# A minibinder against L-2,4-diaminobutyric acid acetyltransferase

The target was L-2,4-diaminobutyric acid acetyltransferase from Planctomycetaceae.

Target sequence: MVSDHSFEPHVRRPCVDDASEMWRVVAESGVLDCNSPYLYLLLCRHFRETCLVAEHGNQIVGFVSGYRLPEAGNTLFVWQIGVSPSAQRRGVASRLLHHLVQQCRQSCLEFVEATVSPSNTASRRLFHSLARTLNVPLTETTGFEQKHFPVPSDANATPHEAEPLLRLGPLT

Starting binder: MESRKERLARLIDKYEQNPQLDEAAKERLDDMGDDVDAWWWLDPDENPDARAVLERGFELIEEFERKLAQ

Modelled complex:
């Protein structure tokens, strides 16, 4: 329930004008894979049904992006969840994820998937919480292996971690 | 008025910035903060997992308070 003086960003579907701030959230994280700004324009134009932004004080403070699998439209793949440092640890990521799933359940959703590296314990906790809240199984299988990611061009750069596949469901 | 989860989050942030705590203590606080975030929107009066997160969180804060008071 809402408490007095609580931080409560407004969650809504993105529009094209939000793309640059979504990109900024990723760039400022230092830990998320930073995509071309053009990708966020495409997400906001073509994937609005499976993306959400969190807005506070006329600024985007977080977002979730995803898409329904093209050949398994009852499965939502969650791509990125990003939260600005100033808004972290106030439930923004959890709210975005839960809201997205509830929104997508309005049109035949059976599974939620994501690939999450072993070291990303925050995201793993989010999906565990979601599975418990929905009272559904959570399974982990091979997703993307380290060899599927490019070898860093800088010899001092750390190779990309493998990203096992987390799968929640069936929701029905 | 500050809710229990808001107070816990604030205390976690306070102790993570305390230079007297070592890296292991900061990792425990970071893990706790991630749990608070993951269960944030669930009512602890109706959800035992959310309640357990709050209880473990305040127990952790009390542990650090005792440690630093010595």
């Amino acid at each position: 329930m809402v408490s007095d003086h609580s931080f409560e960003p407004h969650v809504r579907r993105p529009c094209v004008d939000d793309a640059s701030e979504m990109w900024r959230v990723v760039a400022e994280s230092g830990v998320l894979d930073c995509n071309s700004p053009y990708l966020y324009l495409l997400l906001c134009r073509h994937f609005r049904e499976t993306c959400l932004v969190a807005e506070h004080g006329n600024q985007i403070v977080g977002f979730v992006s995803g898409y329904r699998l093209p050949e398994a439209g009852n499965t939502l793949f969650v791509w990125q969840i990003g939260v600005s440092p100033s808004a972290q640890r106030r439930g923004v990521a959890s709210r975005l994820l839960h809201h997205l799933v509830q929104q997508c359940r309005q049109s035949c959703l059976e599974f939620v998937e994501a690939t999450v590296s072993p070291s990303n314990t925050a995201s793993r906790r989010l999906f565990h919480s979601l599975a418990r809240t929905l009272n559904v199984p959570l399974t982990e299988t091979t997703g993307f292996e380290q060899k599927h990611f490019p070898v860093p061009s800088d010899a001092n750069a750390t190779p990309h971690e493998a990203e096992p596949l987390l799968r929640l469901g069936p929701l029905t | 008025m500050e809710s229990r989860k808001e107070r816990l989050a604030r205390l976690i942030d306070k102790y993570e910035q305390n230079p007297q705590l070592d890296e292991a203590a900061k990792e425990r606080l970071d893990d706790m903060g991630d749990d608070v975030d993951a269960w944030w929107w669930l009512d602890p009066d109706e959800n035992p997992d959310a309640r357990a997160v709050l209880e473990r969180g305040f127990e952790l804060i009390e542990e650090f308070e005792r440690k630093l008071a010595q």

All structures and outcomes here were computed, not measured.

## The binder's Trp41 loop and the acids facing target Arg89

The first mutant carried W41Y. Binder Trp41 had rested against target Gly91, Ser94 and Arg95 and hydrogen-bonded to the Gly91 backbone. Predicted binding held steady, so the starting design remained the current lead. The tyrosine touched target His98 instead, and binder Asp34 gained a salt bridge to target Arg125, perhaps offsetting the lost contacts.

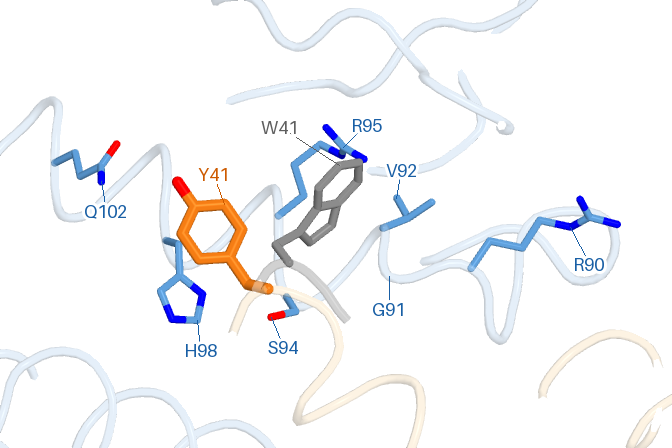
W41Y near target Gly91, Ser94, Arg95 and His98, with the old side chain gray, the new one orange and target residues blue. Here and below, any dashes link polar atoms that lie close in one sampled model; the text goes by what most predictions agree on, which may be fewer bonds.

E16D shortened a glutamate in the binder's first helix that had formed a salt bridge with target Arg89. This was probably a neutral change for modelled binding, and it was not kept. Asp16 made no steady target contact, suggesting that this bridge was dispensable.

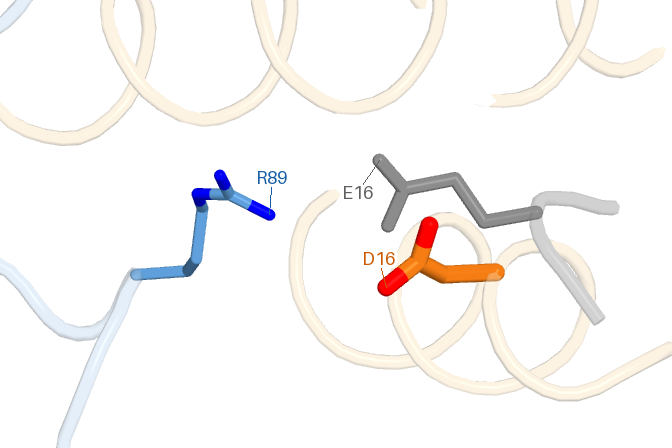
E16D beside target Arg89.

E16Q, D31A and W41R together altered that same glutamate, a second-helix aspartate paired with target Arg125, and the tryptophan on target Gly91, Ser94 and Arg95. The mutant was expected to bind more weakly than the current lead. It could not be placed reliably on the target. Removing acids and adding an arginine plausibly suited this arginine-rich surface poorly, though no single swap could be blamed.

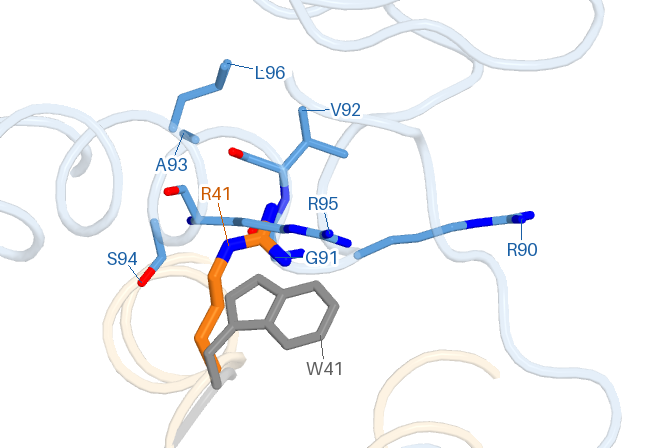
W41R laid onto the earlier design's pose, near target Gly91, Ser94 and Arg95.

The next mutant combined M1H, E6S and L42Y. Binder Met1 had lacked a steady partner, Glu6 had touched target Ser6, and loop residue Leu42 had leaned on target Thr133. Computed binding stayed level with the current lead, which was retained. Binder His1 made a backbone hydrogen bond to target His5, position 6 lost its contact, and binder Trp41 traded its Gly91 hydrogen bond for contact with target His98 and His99. Tyr42 still met Thr133, which suggested room for a ring there.

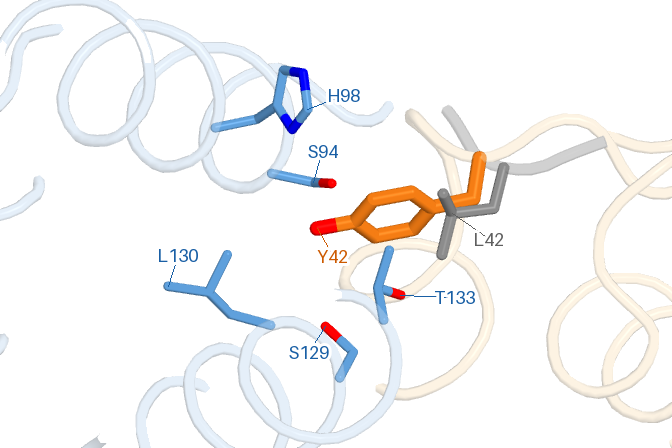
L42Y near target His98, Ser129 and Thr133.

D13Q neutralized a first-helix aspartate that had paired with target Arg89. The prediction was of a probably neutral change, and the swap was dropped. Gln13 had no lasting target contact, while binder Trp41 again gave up its Gly91 hydrogen bond and reached target His98. Binder Glu16 and Asp30 may have supplied enough charge for Arg89.

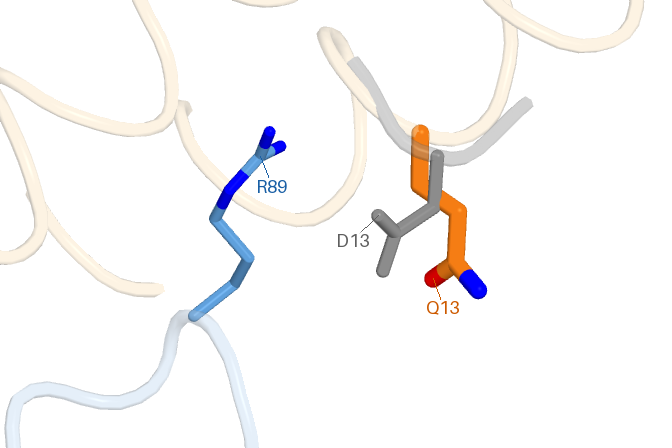
D13Q beside target Arg89.

## The end of the binder's second helix and the adjoining loop

W40T replaced a loop tryptophan that had covered target Arg90 and Gly91 and hydrogen-bonded to the Arg90 backbone. One would have expected this mutant to bind more weakly than the current lead. No dependable bound structure emerged. Threonine may have failed to replace those contacts, or its branched side chain may have strained the loop.

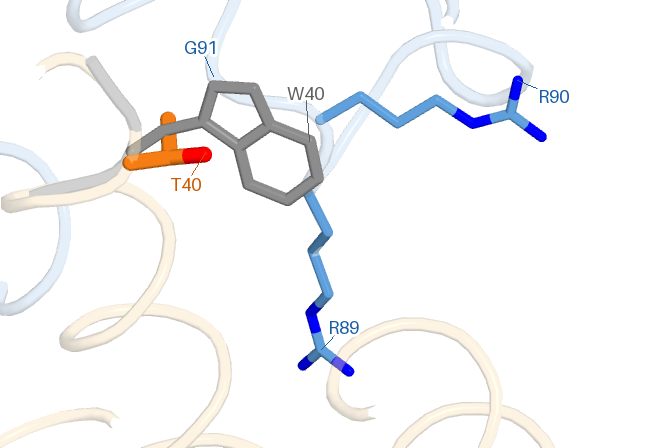
W40T laid onto the earlier design's pose, beside target Arg89, Arg90 and Gly91.

M1E, A9F and A38H came together. Binder Met1 had no steady contact and Ala9 only grazed target Arg89. Ala38 sat against target Arg125 and Leu126, its backbone hydrogen-bonded to Ser94 and Ser129. Predicted binding deteriorated sharply versus the current lead, and the binder's placement became uncertain. Bulky rings in place of either alanine could have crowded the interface, but their effects were not separated.

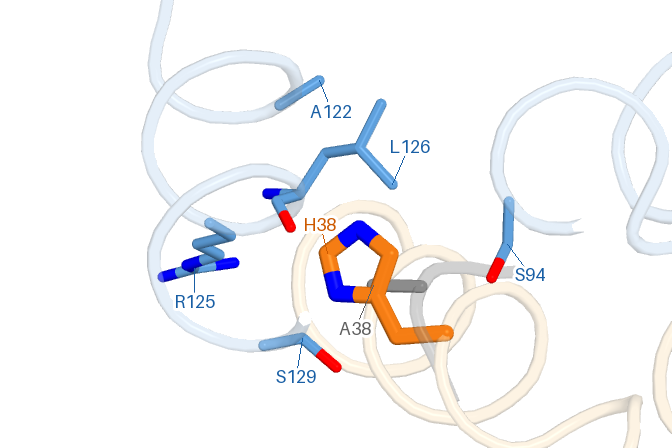
A38H among target Ser94, Arg125, Leu126 and Ser129.

E6D, W40G and W41Y changed the glutamate touching target Ser6 and both tryptophans, which lay along target Arg90, Gly91, Ser94 and Arg95. The mutant was modelled as probably a better binder and became the current lead. Asp6 formed a salt bridge with target Arg90, and Gly40 only brushed the target. Tyr41 lay against target Ser94, Arg95, His98 and His99, with a backbone hydrogen bond to Ser94. Binder Lys5 engaged target Arg90 but came near the like charge of Arg95, and binder Ala38 lost contact with target Leu126.

Since W41Y alone had been neutral, the gain apparently needed at least one other swap. Glycine may have let the loop seat the tyrosine, and Trp40 was evidently dispensable in this combination.

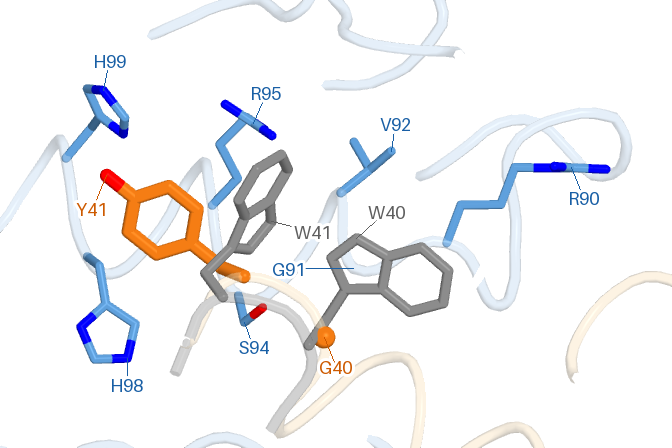
W41Y and W40G near target Gly91, Ser94, Arg95, His98 and His99.

## The binder's third helix and the patch around target Arg132

E59A removed a third-helix glutamate that had no steady target contact. The mutant was expected to bind more tightly than the current lead, and replaced it. Ala59 made no steady contact either. Binder Lys5 no longer sat close to target Arg95, possibly easing repulsion, but the contacts did not clearly explain the gain.

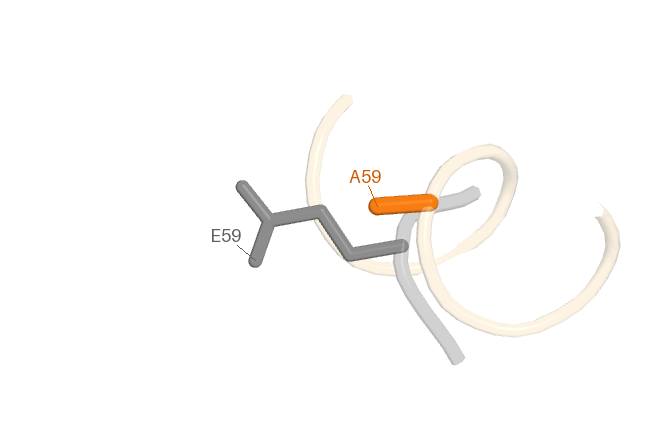
E59A, with no target residue close enough to be drawn.

M1Y, V36Q and D49Q followed. In the current lead, Met1 shared backbone hydrogen bonds with target Ser3 and His5, Val36 touched target Arg89, and Asp49 formed a salt bridge with target Arg132. Computed binding deteriorated. Tyr1 touched target Val2 instead, and Gln49 scarcely reached Arg132. Gln36 kept the Arg89 contact and gained a backbone hydrogen bond to target Gly91, while binder Asp37 lost its own bond to Gly91. The missing salt bridge and terminal hydrogen bonds were both plausible costs.

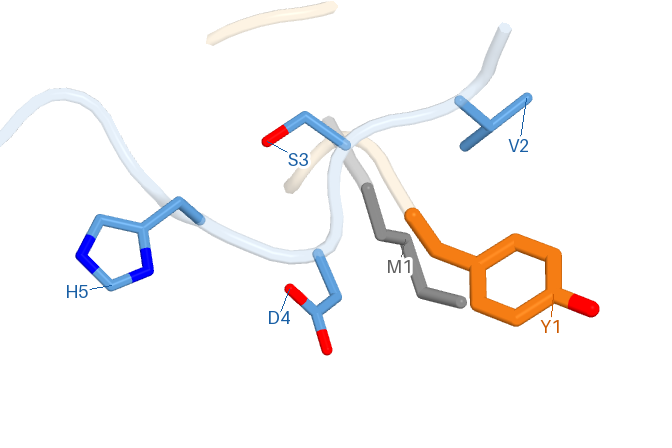
M1Y beside target Val2, Ser3, Asp4 and His5.

A38H, W39D and L42H altered a strip of the binder along one target helix. Ala38 had met target Arg125 and Ser129, Trp39 had covered Ser129 and Arg132, and Leu42 had touched Thr133. By prediction this was probably a far worse binder, with no trustworthy bound arrangement. Crowding at position 38 or loss of nonpolar contact at 39 and 42 could have contributed.

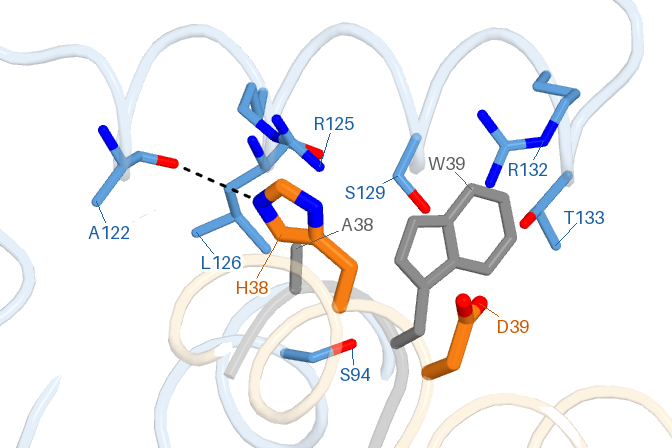
A38H and W39D near target Arg125, Leu126, Ser129 and Arg132.

W39K changed only the tryptophan lying on target Ser129 and Arg132. The mutant was expected to bind far more weakly than the current lead. Its position on the target was unresolved. Lysine likely failed to replace the broad ring surface while bringing a positive charge toward Arg132.

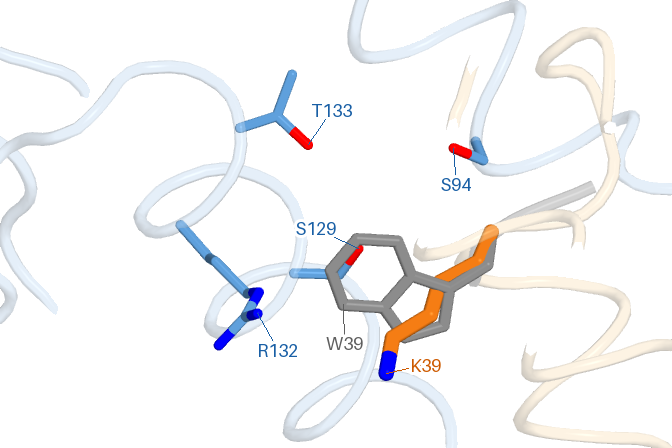
W39K near target Ser129, Arg132 and Thr133.

M1G, D34L and D49L replaced the methionine bonded through its backbone to target Ser3 and His5, the aspartate against target Ala122, and the aspartate paired with target Arg132. Modelled binding fell far below that of the current lead, and no contacts could be assigned with confidence. Losing acids near target Arg125 and Arg132 was a reasonable explanation, although none of these swaps was tested alone.

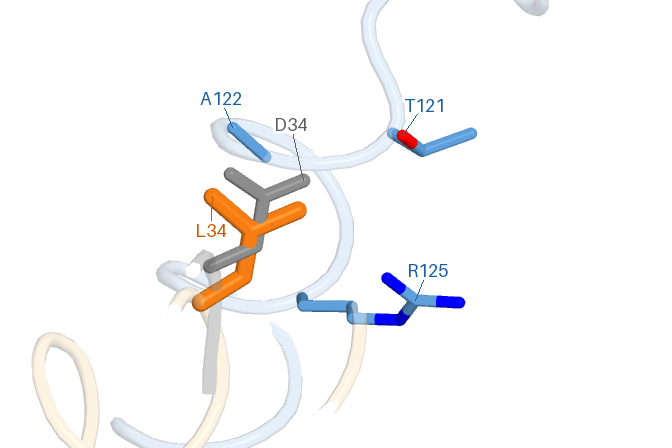
D34L near target Thr121, Ala122 and Arg125.

## The binder's first helix and target Arg90

K5N replaced a lysine that had lain along target Arg90 and hydrogen-bonded to the backbone of target Phe7. The computed result was probably a worse binder. Asn5 touched and hydrogen-bonded to target His5, and binder Ser3, Asp6 and Gly40 gained contacts with target Asp4, Ser6 and His5, respectively. These additions on the target's N-terminal loop apparently did not make up for the long lysine's interactions.

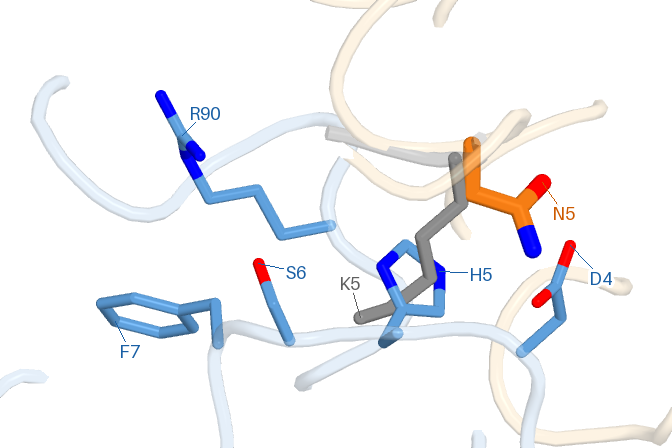
K5N near target His5, Phe7 and Arg90.

A9G removed a methyl group that, in the current lead, pressed against target Arg89 and Arg90. The mutant was expected to bind far more tightly, and the swap was kept. Gly9 only skimmed those arginines. Binder Asp13 gained a salt bridge to Arg90, binder Asp6 exchanged its bridge for close contact with Arg90, and binder Ala38 regained target Leu126. Although glycine usually destabilizes helices, the space it freed may have let Arg90 settle better.

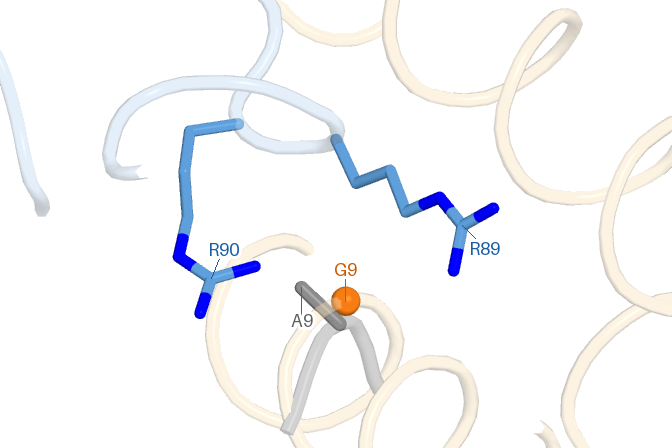
A9G beside target Arg89 and Arg90.

## The whole interface

The best design carried E6D, A9G, W40G, W41Y and E59A. It was predicted to bind far better than the starting design, with a confidently modelled interface.

Final binder: MESRKDRLGRLIDKYEQNPQLDEAAKERLDDMGDDVDAWGYLDPDENPDARAVLERGFALIEEFERKLAQ

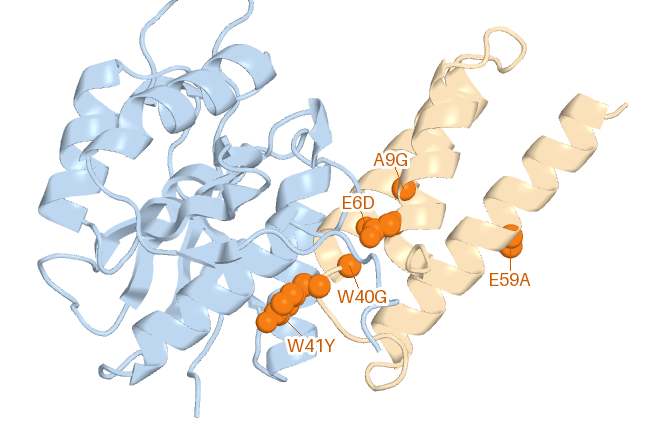
The final complex, with the target pale blue, the binder pale orange and side chains that differ from the start as orange spheres.

The predictions favored an acidic binder face against the target's arginines: Asp13, Glu16 and Asp30 at Arg89, Asp13 also at Arg90, Asp31 and Asp35 at Arg125, and Asp49 at Arg132. In the starting design, the bridge from either position 13 or 16 could be spared. Binder Asp37, never varied, hydrogen-bonded to the target backbone from Arg89 to Gly91.

Among those charges, the favored binder had a long lysine at position 5, glycine at 9, a small alanine at 38 and tryptophan at 39. Gly40 and Tyr41 were favored in a group with Asp6, and position 42 appeared to accept leucine or tyrosine.

The clearest things to avoid were lysine at 39, asparagine at 5 and threonine at 40. On evidence from combined swaps only, the predictions also disfavored bulk at 9 or 38, arginine at 41, and removal of the acids at 31, 34 or 49.